Biochemist: One tyrosine stands out at this site, on a target helix crowded with lysines and arginines. The target is a DUF3800 domain-containing protein from an Actinomycetota bacterium.

Target sequence: MPSHVYLDESIRTTYLIVMILIGDKNLARTRKSVRNFAKKNRKNLHMFHATPGFKNKVLNEVMGYDYEIVIIEDLNFRYRKYLSRQICLRSAFEYAAQMDVDRIVLDRSSSQEKDLITYKKSSRKFPSLPENLHHIASRQEPLLWLPDIFAWSYGAGGLWREKIDHKISHIIRV

Starting binder, 73 residues: MSEADLDLLELIEIAKDAEEDPELSEEDKEEIRAVRRFLEQVAKSLSQEEKERFIKIFGPRFYEWLQRRFSGR

Structure prediction before any mutation:
Amino acid sequence: MPSHVYLDESIRTTYLIVMILIGDKNLARTRKSVRNFAKKNRKNLHMFHATPGFKNKVLNEVMGYDYEIVIIEDLNFRYRKYLSRQICLRSAFEYAAQMDVDRIVLDRSSSQEKDLITYKKSSRKFPSLPENLHHIASRQEPLLWLPDIFAWSYGAGGLWREKIDHKISHIIRV
Amino acid sequence: MSEADLDLLELIEIAKDAEEDPELSEEDKEEIRAVRRFLEQVAKSLSQEEKERFIKIFGPRFYEWLQRRFSGR
């Protein structure tokens, strides 16, 4: 049963929220594995700047970890760009509520106030949501690197999306 | 905080976000800013019952207006 959710957005032609749902027994192990992998390779894991060879190496590593991936996608981003984050976050929080998770973590950003309003509204609708939404800087939480990696791979499409497709539990189109 | 208060804050934050869109002209931004300032005045001055009625009428129109006038660029 997943207990923590780590979220990140990606914007290309569509708007994405990637959810990484991790069970309690896997949190410390996964955090350590991702941190050690980055240290061993002496590189940040930002996919946009990586060579194709390193992109593939990163995906081979993180695909081996034990967690669930859920993609929330707004195909209509072009027509509602000011709403897409809130719409996608509402869907992500609904899913998190269904999974009865204990903690939800977002990357720290300038949208923090909007996220908190959305979360408060969602919490009234879904009382099982945890009391607080957490914004943590990604440099301080290696588990936030995972949704960024998968957001890139999914958004890149083609062979990059195909590589991760079997690990994605759900794609929810809002 | 009431549902009406949260709905108003949501509209205000969406308007603030749109005001900062670099793809919009200053004229477009000023139009959105006028609407945001109006929403802020509603949040300050209306009773709870008045806010609920306002949002029922204005909420859907705000989203339609924002989408039709400023999205898709």

The tyrosine is Tyr82. Around it are Arg78, Arg80 and Lys81, and a second stretch brings Lys114, Ile117, Lys120, Lys121 and Arg124. What do we know of how the starting design sits here?

Structural biologist: Very little, because the model gives it no pose we can trust. Everything we discuss is computed: the structures, and equally the verdicts on whether a substitution strengthens, weakens or preserves binding. Nothing has been measured.

Biochemist: Take D17Y and D21E together. Position 17 is in the binder's first helix, and 21 is in the loop after it. One acid becomes an aromatic, and the other gains length.

Structural biologist: The pair ranks lower than the starting design, which remains the incumbent. Neither version has a reliable pose, so no contacts explain the result. One acid fewer facing a basic target may matter, but that is only a guess.

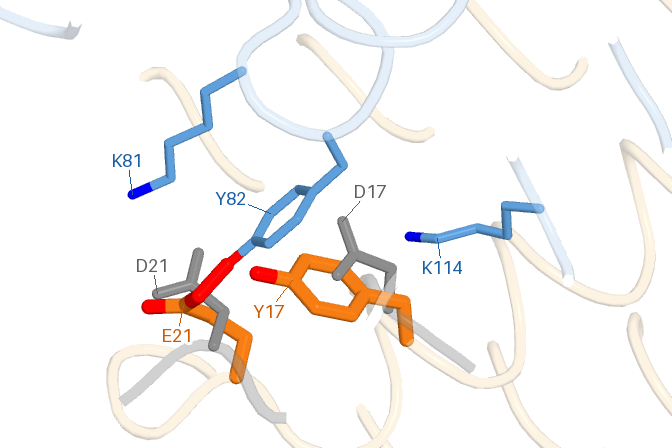
Binder substitutions D17Y and D21E near target residues Lys81, Tyr82 and Lys114, with the old side chains gray, the new ones orange and the target's residues blue. Throughout, dashed lines are the polar contacts of just the one model drawn; a bond that most other predictions lack is treated as absent in the text.

Biochemist: Next, E10P and I14A, both in helix 1. What happens when proline replaces an acid and alanine trims an isoleucine?

Structural biologist: This design is less likely to bind, by the model, so both substitutions are dropped. Proline tends to disrupt the middle of a helix, which could contribute. Without a dependable pose, though, the two effects can't be separated.

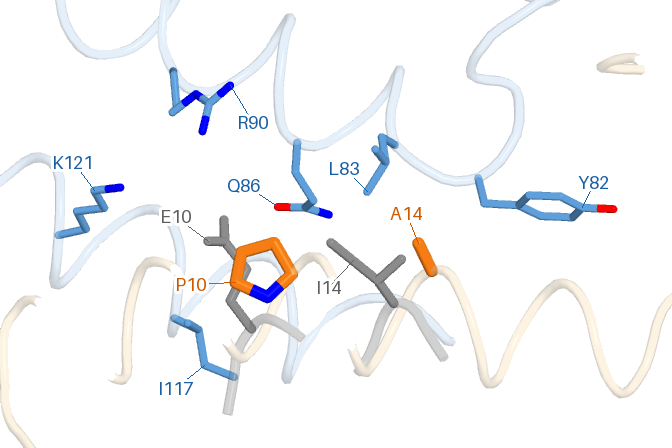
Binder substitutions E10P and I14A near target residues Tyr82, Leu83, Gln86, Arg90, Ile117 and Lys121.

Biochemist: Then four at once: D7W and E10N in helix 1, D21Q in the loop, and Q67Y in helix 3. Three acids go, and two aromatics arrive.

Structural biologist: It is predicted to bind more weakly than the starting design, which stays the incumbent. Again there are no trustworthy contacts to consult. Losing three negative charges against so basic a surface is a plausible handicap, but no single substitution can be blamed.

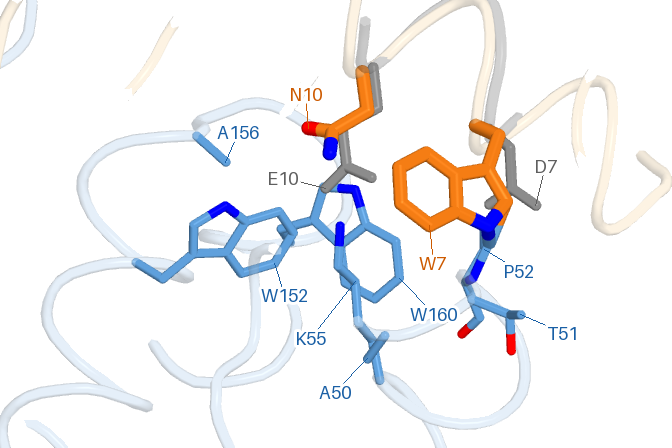
Binder substitutions D7W and E10N, with the old binder laid onto the new pose, near target residues Ala50, Thr51, Pro52, Lys55, Trp152, Ala156 and Trp160.

Biochemist: What about M1E with E13L? An acid appears at the binder's first residue, and one leaves helix 1 in favor of leucine.

Structural biologist: That design ranks far higher and becomes the new incumbent, carrying both substitutions. It also has a pose we can read. Glu1 forms a salt bridge with the target's Lys120, and its backbone hydrogen-bonds to Arg124. Leu13 lies against Glu113 and Lys114, perhaps using the greasy part of the lysine chain. The two came together, so the credit is shared.

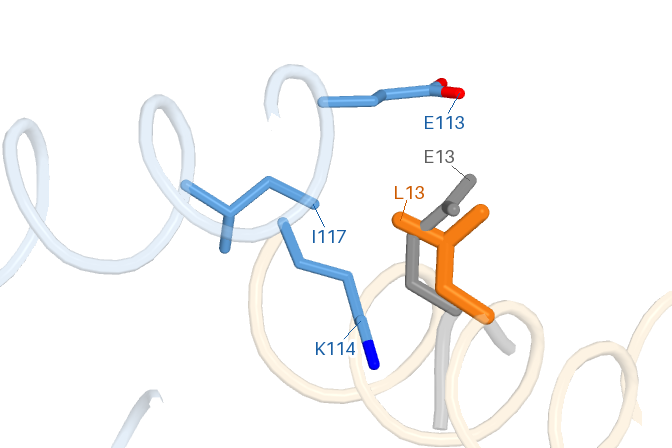
Binder substitution E13L near target residues Glu113, Lys114 and Ile117.

Biochemist: In that incumbent, the binder's Glu10 has a salt bridge with Lys121. E10L gives it up for a greasy side chain. Is that a fair trade?

Structural biologist: By the predictions, yes: it is expected to be a stronger binder, and E10L is kept. Leu10 now rests on the target's Lys114. Elsewhere, the binder's Glu3 picks up a salt bridge with Lys121, and Gln67 settles against Arg80. Probably little is lost because Lys121 still has an acidic partner.

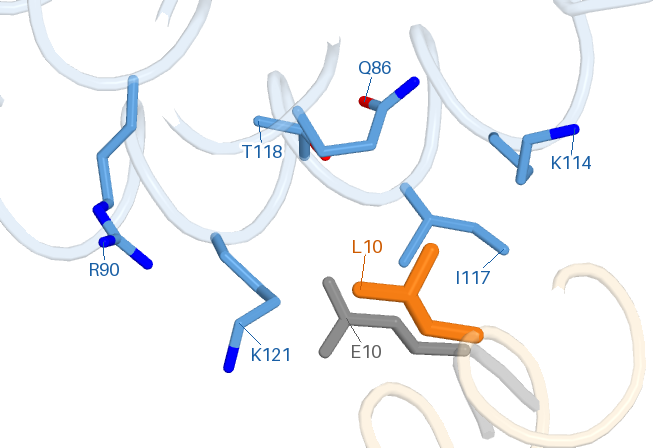
Binder substitution E10L near target residues Gln86, Arg90, Lys114, Ile117, Thr118 and Lys121.

Biochemist: Leu6, also in helix 1, covers the target's Ile117, Lys120 and Lys121. L6A shortens it to a single methyl group.

Structural biologist: The shortened version ranks lower, and Leu6 stays. Ala6 makes only slight contact with Ile117, and the binder's Glu3 loses its salt bridges with Lys121 and Arg124. The likely reason is size: alanine is too small to cover what leucine covers.

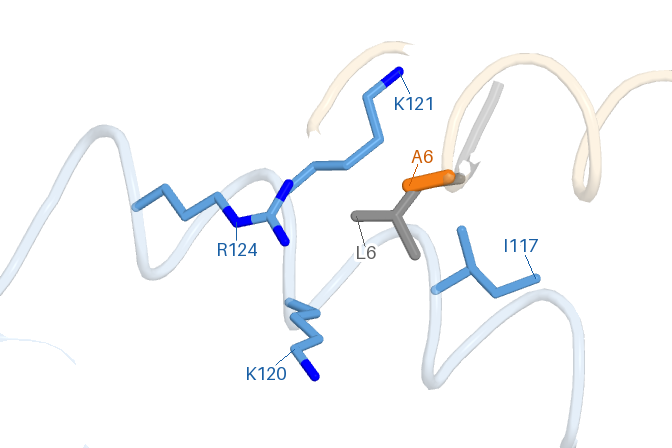
Binder substitution L6A near target residues Ile117, Lys120, Lys121 and Arg124.

Biochemist: Next door, Asp7 forms a salt bridge with the target's Lys121. D7K reverses the charge.

Structural biologist: It is much less likely to bind, by the model, and the confident pose disappears. The incumbent keeps Asp7. Lysine facing lysine should repel, which fits the size of the drop.

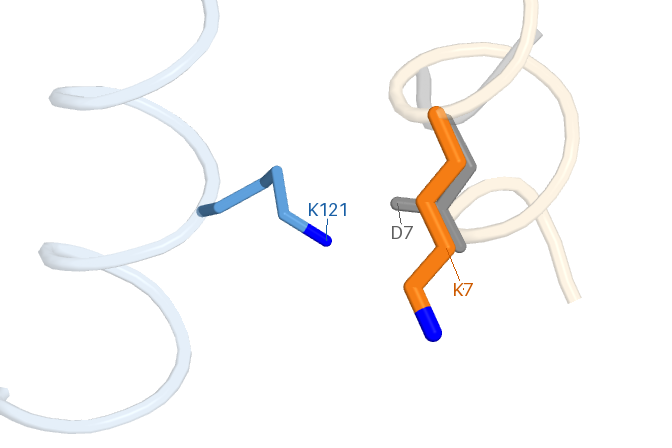
Binder substitution D7K, with the variant laid onto the earlier design's pose, near target residue Lys121.

Biochemist: In the loop, Asp21 touches that standout tyrosine, Tyr82, hydrogen-bonds to it, and has a salt bridge with Lys81. D21N removes the charge but keeps nearly the same shape.

Structural biologist: The two designs come out about level, so the incumbent is unchanged and Asp21 remains. Asn21 keeps the hydrogen bond to Tyr82 but loses the salt bridge. The binder's Asp17 and Glu23 also lose theirs, to Lys114 and Lys81, while the side chain of Gln67 gains a hydrogen bond to the backbone of Lys81. Why those losses cost so little, the contacts don't say.

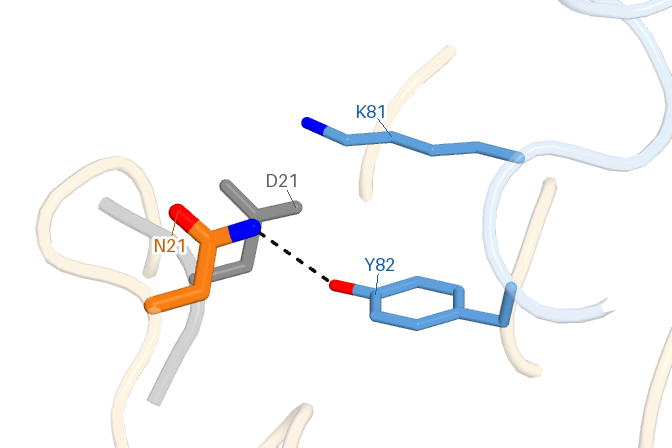
Binder substitution D21N near target residues Lys81 and Tyr82.

Biochemist: Back to Leu6, this time with L6K. Lysine is long enough to reach, but it brings a positive charge.

Structural biologist: It is predicted to bind far more weakly, so Leu6 is retained. Lys6 still lies along Lys120 and Lys121, but it loses Ile117 and ends up close to Arg124. Like charges crowding together are the probable problem.

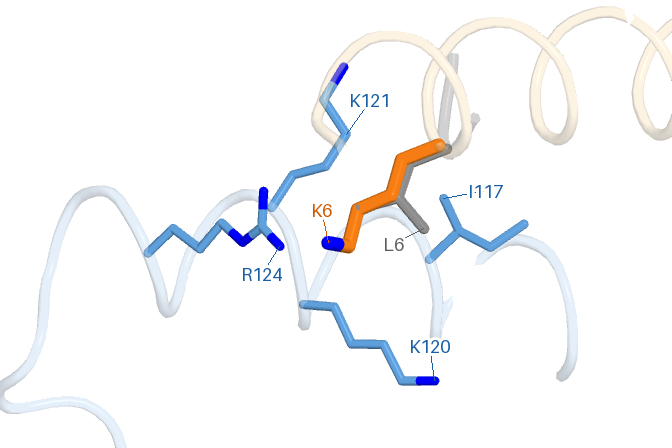
Binder substitution L6K near target residues Ile117, Lys120, Lys121 and Arg124.

Biochemist: Ala18, near the end of helix 1, sits against Tyr82. A18F would put one aromatic ring beside another.

Structural biologist: It ranks far lower, and no reliable pose survives. Ala18 stays. The small residue probably fits because there is little room, and phenylalanine is much bulkier.

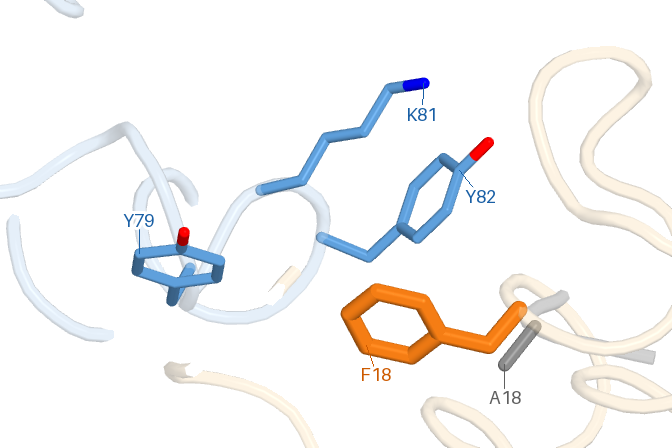
Binder substitution A18F near target residues Tyr79, Lys81 and Tyr82.

Biochemist: Now L6W together with F70M. Phe70, in helix 3, rests on Lys81 and Tyr82.

Structural biologist: This pair is expected to be a much weaker binder, and neither substitution is carried forward. Trp6 keeps Ile117 and Lys120 but loses Lys121. Met70 actually touches one residue more, Arg80. Elsewhere, Glu1's backbone hydrogen bond to Arg124 and Glu3's salt bridge with Lys121 vanish. Tryptophan's bulk may push the helix out of place, though the pairing leaves that unproven.

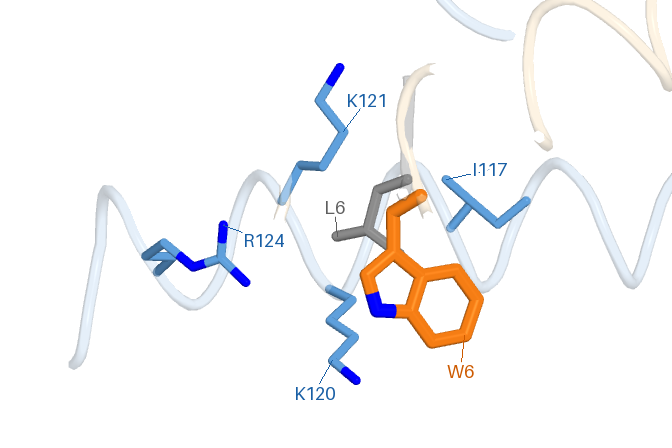
Binder substitution L6W near target residues Ile117, Lys120, Lys121 and Arg124.

Biochemist: Four more: E1M, D17F, K29R and L66F. Glu1 holds Lys120 and Arg124, Asp17 has a salt bridge with Lys114 and touches Tyr82, and Leu66 also covers Tyr82. Lys29, in helix 2, has no steady contact.

Structural biologist: The combination is far less likely to bind, by the model, and its pose can't be trusted. All four are discarded. Two acids that pair with target lysines are gone, which could well hurt, but the set doesn't show which change matters most.

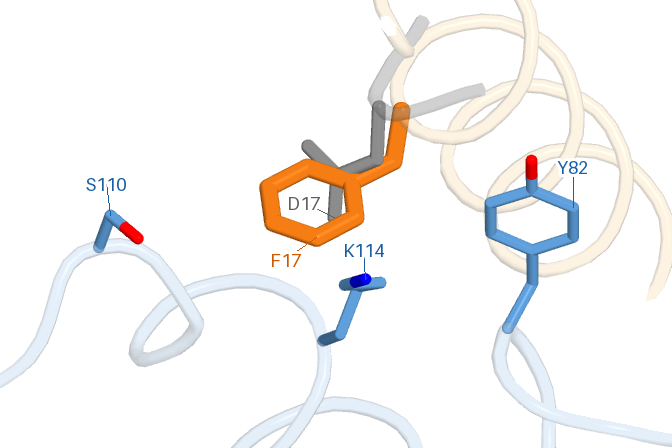
Binder substitution D17F near target residues Tyr82, Ser110 and Lys114.

Biochemist: Leu9, in helix 1, rests on Ile117. L9Q swaps a greasy side chain for a polar one of similar size.

Structural biologist: The glutamine version ranks higher and becomes the incumbent. That isn't explained by contact, since Gln9 hardly meets Ile117 at all. Perhaps the position is partly open to water, where a polar group is more comfortable.

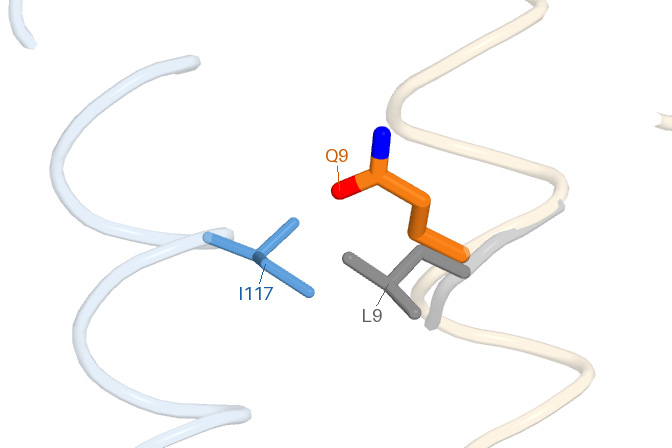
Binder substitution L9Q near target residue Ile117.

Biochemist: Then E3M, L24M, E40K and G59E. Glu3 has salt bridges with Lys121 and Arg124. The other three positions, in the loop, helix 2 and helix 3, have no steady contact with the target.

Structural biologist: Together they are predicted to bind more tightly, and all four are carried forward. Met3 lies against the same Lys121 and Arg124, and Met24 now reaches Tyr82. Lys40 and Glu59 still touch nothing steadily. Methionine's long, flexible chain may suit both contact positions, but the gain belongs to the set.

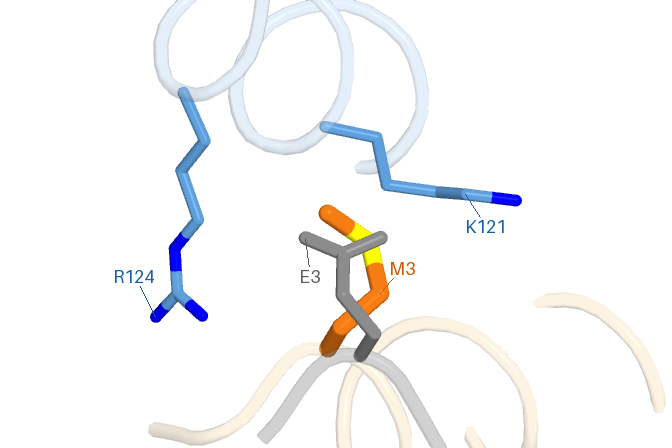
Binder substitution E3M near target residues Lys121 and Arg124.

Biochemist: And M3P, at that same helix 1 position?

Structural biologist: It ranks lower, so Met3 stays. Pro3 touches Arg124 but no longer Lys121, probably because its compact ring reaches less far than methionine.

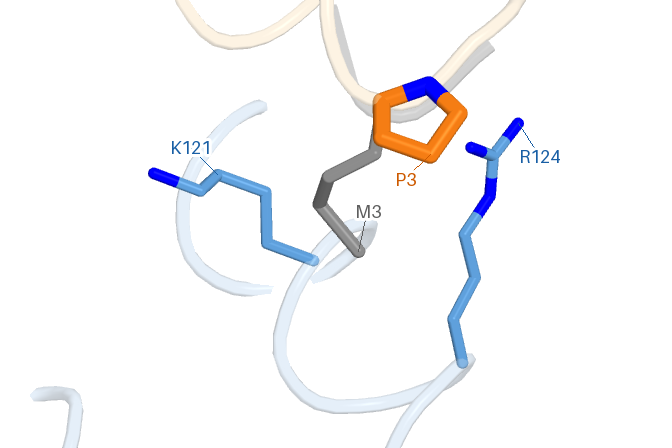
Binder substitution M3P near target residues Lys121 and Arg124.

Biochemist: So which design stands at the end?

Structural biologist: The one with Met3 and Met24. It differs from the start by M1E, E3M, L9Q, E10L, E13L, L24M, E40K and G59E, ranks far higher, and has a confident predicted interface.

Final binder sequence: ESMADLDLQLLILIAKDAEEDPEMSEEDKEEIRAVRRFLKQVAKSLSQEEKERFIKIFEPRFYEWLQRRFSGR

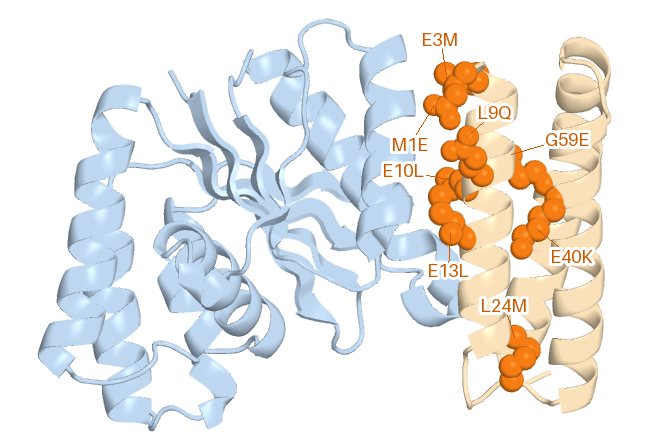
The whole final complex, with the target in pale blue, the binder in pale orange and the side chains that differ from the start as orange spheres.

Biochemist: What does this target want from a binder?

Structural biologist: The predictions favor a first helix that mixes acids with mid-sized greasy side chains. Position 6 is clearest: leucine does better than alanine or lysine, and tryptophan also failed, though alongside F70M. Position 7 wants an acid for Lys121, never a lysine. Leucine beats glutamate at 10, and leucine at 13 arrived in a winning pair.

Biochemist: And around Tyr82?

Structural biologist: Keep alanine at 18, where phenylalanine fares badly. At 21, aspartate and asparagine are about equal. Asp17, Leu66 and Phe70 look worth keeping, but their replacements were only tried in groups. The same doubt covers Glu1 and Met24. At 3, methionine is favored over proline, while its edge over glutamate rests on a group of four.

Biochemist: So what should be avoided?

Structural biologist: Positive charge facing the lysines, and bulk where the fit is tight. Nor should every greasy contact be defended: at 9, glutamine is favored over leucine despite touching less.